# Redesigning a nanobody against an Actinomycetota DUF4926 protein

The target was a DUF4926 domain-containing protein from an Actinomycetota bacterium.

Target sequence: MLTMDYRMVDVLNADQLEENDLIGIAESIVKIISITPTKEGFVLIHEDEYGEKDVLEIFDDEQFELFILE

Starting nanobody, numbered sequentially along the chain: QVQLVESGGGSVQAGGSLRLSCAASGVTGRLIYMGWFRQAPGKQREFVAAISISAGRTYYADSVKGRFTITRDNAKNTMYLQMDSLKPEDTAVYYCNAQVIDAGGVYSGYWGQGTQVTVSS

Every structure and binding effect here is a computed estimate, and none was measured.

## 1. Y59F

When Y59F was introduced into the starting design, predicted binding improved, and the swap was kept. In CDR2, tyrosine had rested against the target's D10, L12 and L66 without hydrogen bonding to them, so its hydroxyl may have been unhelpful bulk. Phenylalanine held D10 and L66, while the binder's R57 gained a salt bridge to target D21.

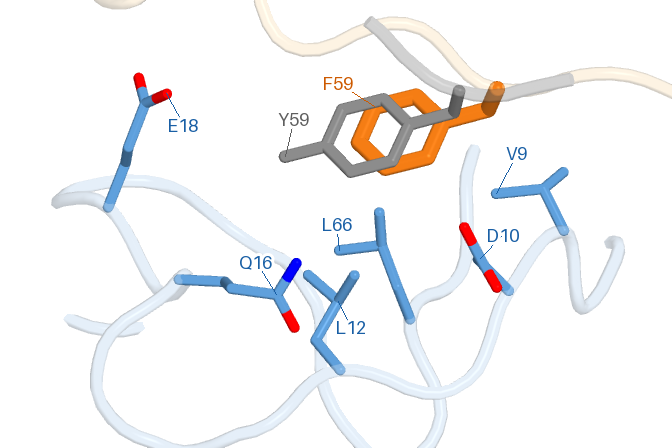
Y59F beside target D10, L12 and L66, with the old side chain gray, the new one orange and target residues blue. Each close-up shows one of several predicted models, with close polar atoms joined by dashes; some don't hold up in repeat predictions, and the text doesn't count them.

## 2. R57T

Under R57T, the computed affinity fell sharply. This CDR2 arginine had formed salt bridges with the target's E18 and D21 and a hydrogen bond to the backbone of its Q16. Threonine, short and neutral, presumably could not span that acidic patch, and the model found no reliable binding pose.

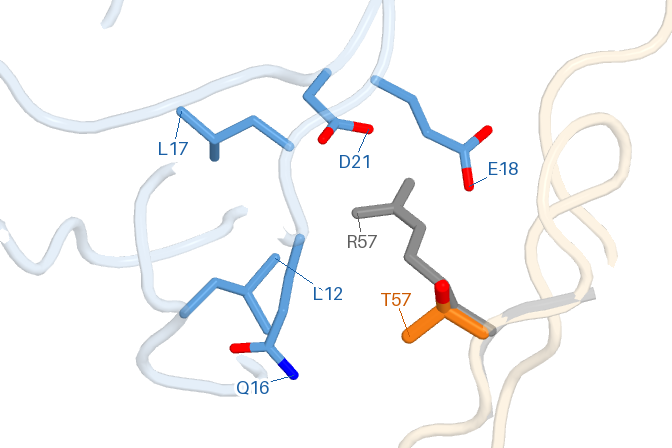
R57T overlaid on the earlier pose, near target Q16, E18 and D21.

## 3. S52Y/S54R/G105V/Y107Q

As far as predicted binding went, S52Y/S54R/G105V/Y107Q was highly detrimental. In CDR2, S52 had hydrogen bonded to target E18, which S54 only grazed. In CDR3, G105 had bonded through its backbone to target K31, and Y107 had lain against the target's L22, K31 and L69. No convincing complex emerged, and no single swap could be blamed.

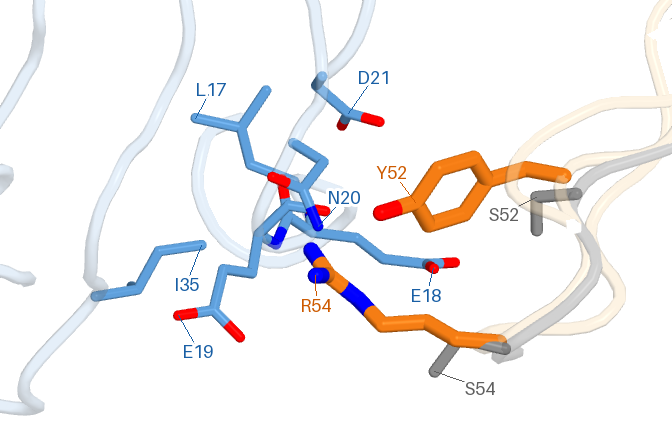
S52Y and S54R overlaid on the earlier pose, near target E18, N20 and D21.

## 4. R57N

R57N greatly weakened modelled binding. Asparagine can donate hydrogen bonds, but it lacks the length and charge with which arginine had engaged the target's E18 and D21. The pose again became uncertain, suggesting that polarity alone was insufficient here.

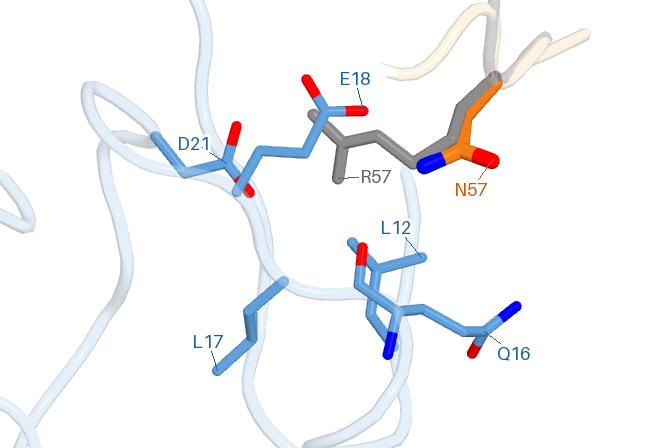
R57N overlaid on the earlier pose, near target Q16, E18 and D21.

## 5. I32T/Y33N/R57N/Y107D

In the computational screen, I32T/Y33N/R57N/Y107D was predicted to weaken binding severely, leaving no dependable pose. In CDR1, I32 had touched target N20, while Y33 had hydrogen bonded to target D21 and leaned on target I68. Since R57N alone had already caused a large loss, this variant revealed little about the other three swaps.

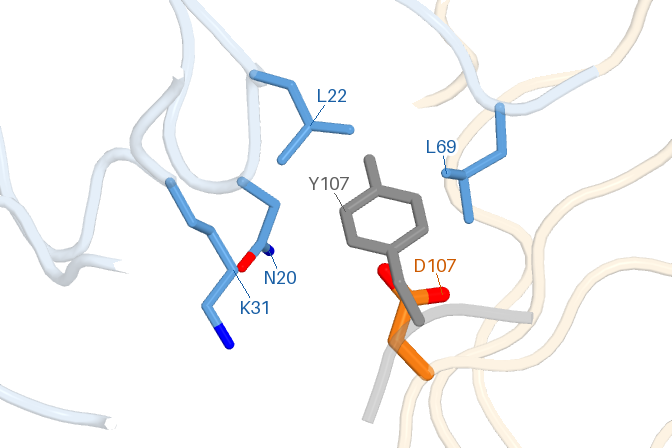
Y107D overlaid on the earlier pose, near target N20, L22, K31 and L69.

## 6. Y33N/A55V/Y107L/S108V

When Y33N/A55V/Y107L/S108V entered the best design so far, predicted binding declined steeply. The binder's A55 had sat against target E18, and its S108 had skimmed target L69. The model could not place this variant with confidence, even with R57 intact. Losing both tyrosines, which had combined ring packing with hydrogen bonds to target D21 and N20, was a plausible but unproven cause.

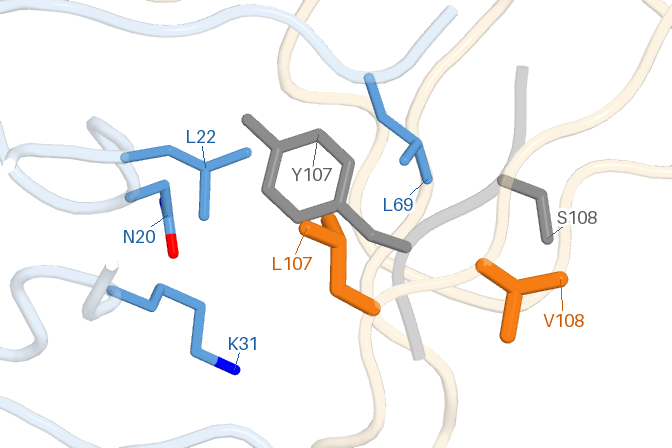
Y107L and S108V near target N20, L22, K31 and L69.

## 7. Q99N

Under Q99N, predicted affinity rose substantially, and this variant became the best design so far. Asparagine preserved this CDR3 position's packing against target L69 and its hydrogen bond to that residue's backbone, while giving up target I68. The binder's framework F37 also regained a contact with target R7. Being one methylene shorter may have let the amide make the same bond with less strain.

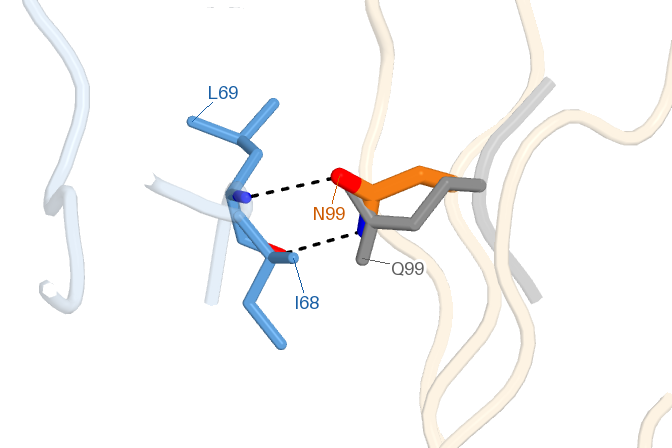
Q99N beside target I68 and L69.

## 8. R30S

For modelled binding, R30S was essentially neutral, and it was not retained. The CDR1 arginine had only brushed target N20, and serine made no lasting contact, suggesting a position at the margin of the interface.

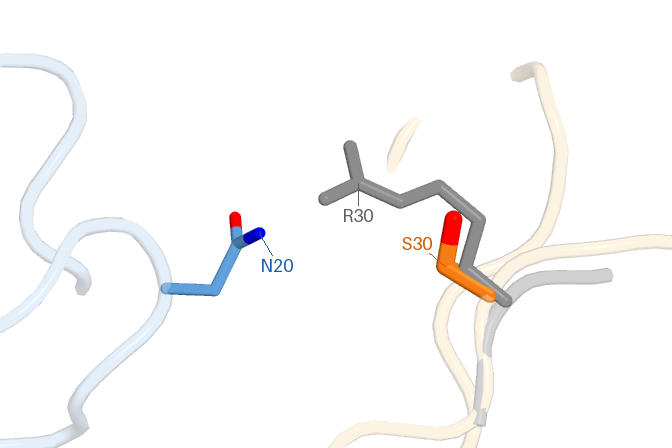
R30S near target N20.

## 9. N99Y

N99Y markedly weakened predicted binding. Asparagine had bonded to the backbone of target L69, whereas the tyrosine variant had no trustworthy pose. A large ring was probably too much for a site where even glutamine had fared worse.

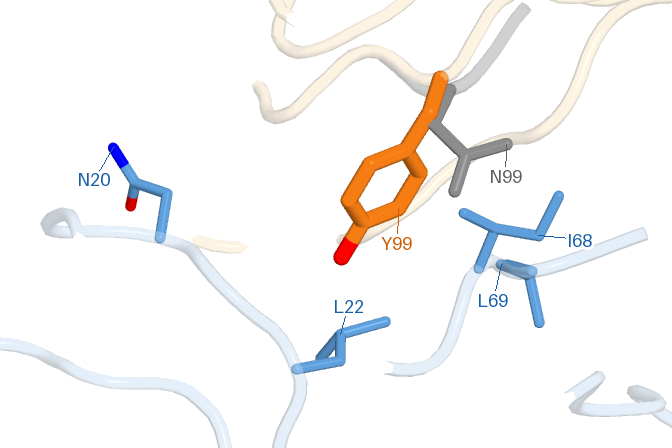
N99Y among target N20, L22, I68 and L69.

## 10. S108M

S108M was predicted to leave binding about the same and was set aside. Serine and methionine alike made only glancing contact with target L69, so the longer, greasier CDR3 side chain apparently found little to bury itself against.

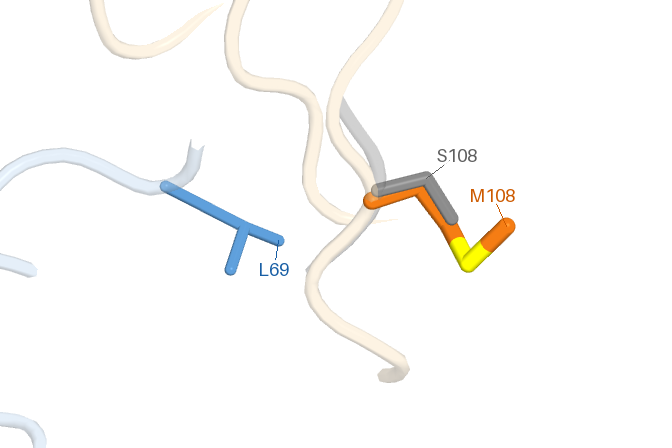
S108M near target L69.

## 11. G109A

With G109A added, computed binding improved, and the swap was carried forward. Glycine had scarcely reached target L69, but alanine's methyl nestled against the target's L69 and E70. The binder's N97 also gained a hydrogen bond to the L69 backbone. Alanine may have both filled a small gap and steadied CDR3.

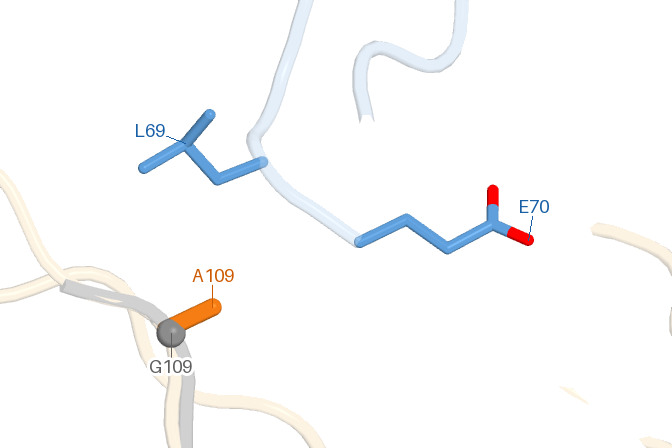
G109A beside target L69 and E70.

## 12. R30S/A50V/S54H/N99D

Under R30S/A50V/S54H/N99D, predicted affinity moved downward. In CDR2, V50 made firmer contact with target I68 and H54 gained a hydrogen bond to target E18, while D99 kept the bond to target L69. Elsewhere, however, the binder lost F37's packing on target R7, R45's salt bridge to target E70 and N97's bond to target L69. Aspartate's charge may have suited this acidic target poorly, though that swap was not tested alone.

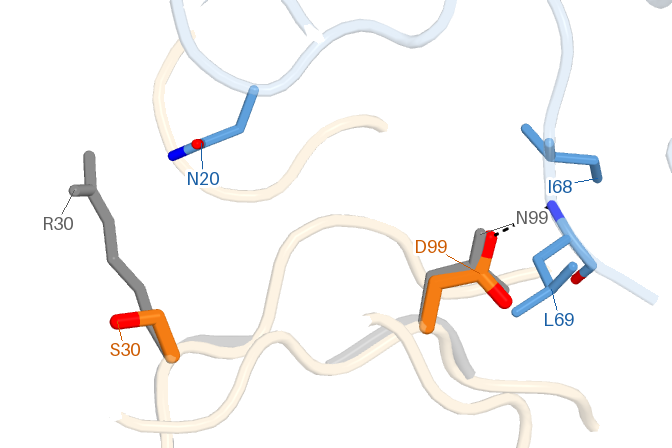
N99D and R30S, with target N20, I68 and L69.

## 13. I32Q/A55S/F59H/I101L

In terms of predicted binding, I32Q/A55S/F59H/I101L was beneficial, and all four swaps were kept. The binder's Q32 and L101 touched target N20, as the isoleucines had. S55 added a hydrogen bond to target E18, and H59 added one to target D10 while still packing against the target's L12 and L66. Supplying donors to two carboxylates was a reasonable explanation, but the credit belonged to the set.

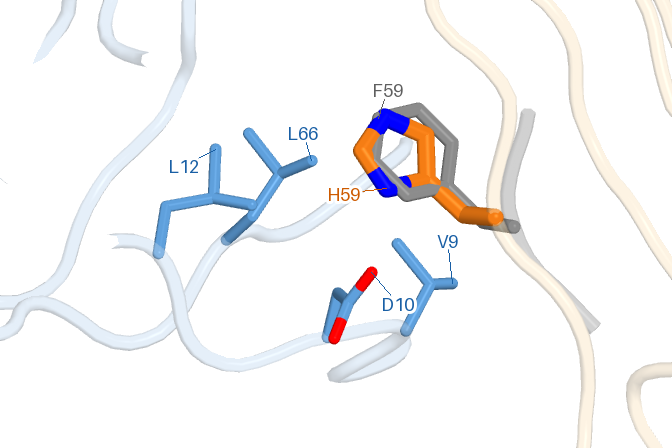
F59H beside target V9, D10, L12 and L66.

## 14. N99R

N99R weakened computed binding considerably. Arginine still touched target L69, but its hydrogen bond went to the backbone of target F67 instead. The binder's N97 lost its own bond to target L69, and R45 no longer packed against target E70. The long side chain seemed to disturb an arrangement that compact asparagine had supported.

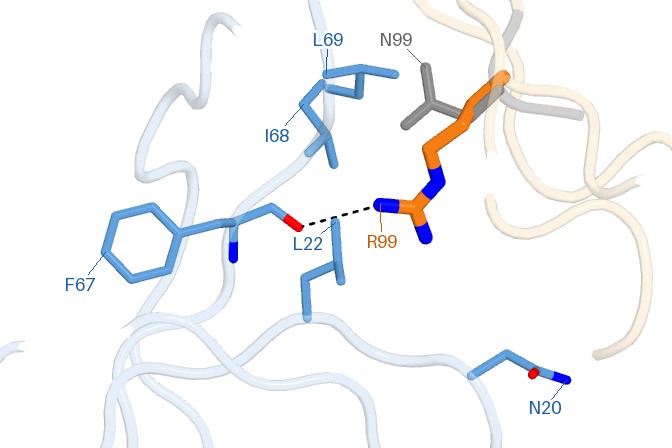
N99R among target F67, I68 and L69.

## 15. Q32S/R57Y/H59F/L101V

Q32S/R57Y/H59F/L101V was predicted to weaken binding by a wide margin. The binder's S32 lost hold of target N20, which V101 still reached, and F59 could not hydrogen bond to target D10. Y57 merely grazed target Q16, forfeiting both salt bridges. Given the earlier single swaps at 57, losing arginine was the likeliest contributor, and a few new contacts elsewhere did not compensate.

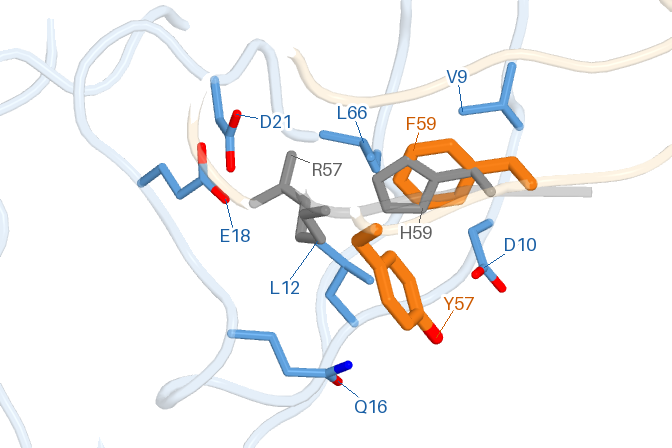
H59F and R57Y near target D10, Q16, E18, D21 and L66.

## 16. H59Y

When H59Y was introduced into the best design so far, modelled binding declined. Tyrosine packed against the target's V9, D10 and L66 but lost histidine's contact with target L12 and its hydrogen bond to D10. The smaller ring probably placed its donor better for that carboxylate.

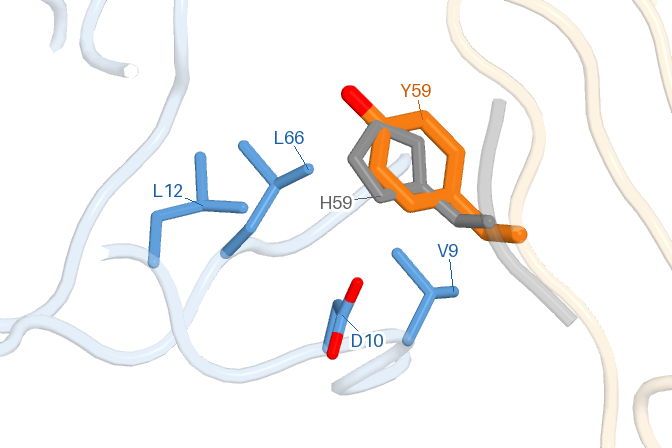
H59Y beside target V9, D10, L12 and L66.

## 17. R30L

Under R30L, predicted affinity hardly moved, and arginine stayed. Leucine, like arginine, only skimmed target N20. With charged, polar and hydrophobic residues faring alike, this position appeared to contribute little.

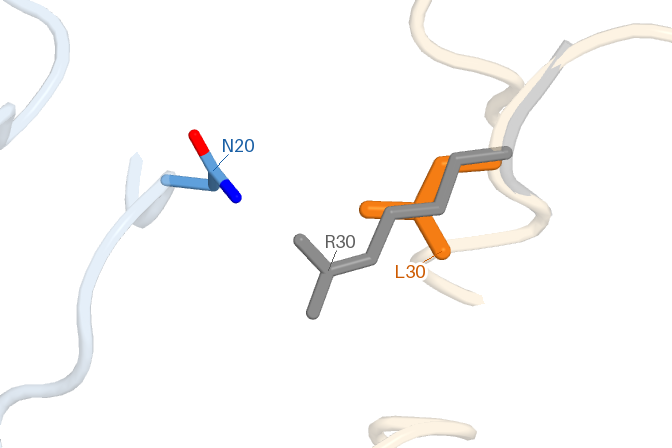
R30L near target N20.

## The resulting design

The best design overall was variant 13, carrying I32Q/A55S/Y59H/Q99N/I101L/G109A relative to the start. It was predicted to bind far better than the starting nanobody, with a confidently modelled interface.

Final sequence: QVQLVESGGGSVQAGGSLRLSCAASGVTGRLQYMGWFRQAPGKQREFVAAISISSGRTHYADSVKGRFTITRDNAKNTMYLQMDSLKPEDTAVYYCNANVLDAGGVYSAYWGQGTQVTVSS

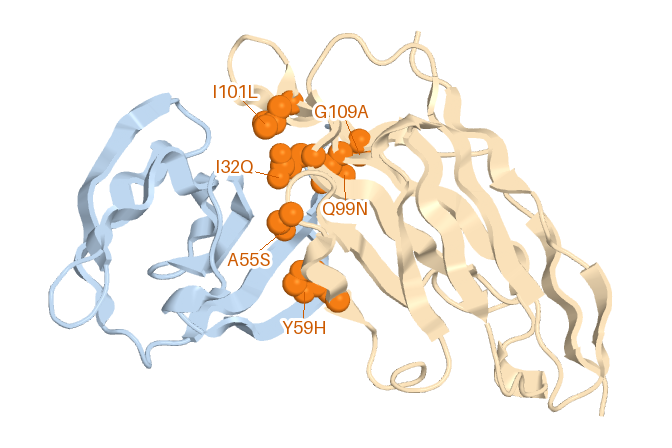
The final complex, with the target pale blue, the binder pale orange and side chains that differ from the start as orange spheres.

## What the predictions favored

The predictions favored a long, positive side chain at binder position 57, with arginine bridging the target's E18 and D21, flanked by small donors at 52 and 55. At 59 they preferred histidine to tyrosine, pairing a hydrogen bond to target D10 with packing against the target's L12 and L66.

Around target L69, they favored compact residues: asparagine at binder position 99, bonding to the target backbone alongside N97, and alanine at 109. The binder's Y33 and Y107 supplied packing and hydrogen bonds, although neither was changed alone. Its framework residues F37, R45, F47 and W111 covered the target's R7, V9, I68 and E70, and were never varied.

The changes to avoid, on these predictions, were neutral replacements for R57, anything longer than asparagine at 99 and, less certainly, aspartate at 99 or the loss of Y33 and Y107. Binder positions 30 and 108 tolerated the single swaps tried but offered no predicted gain.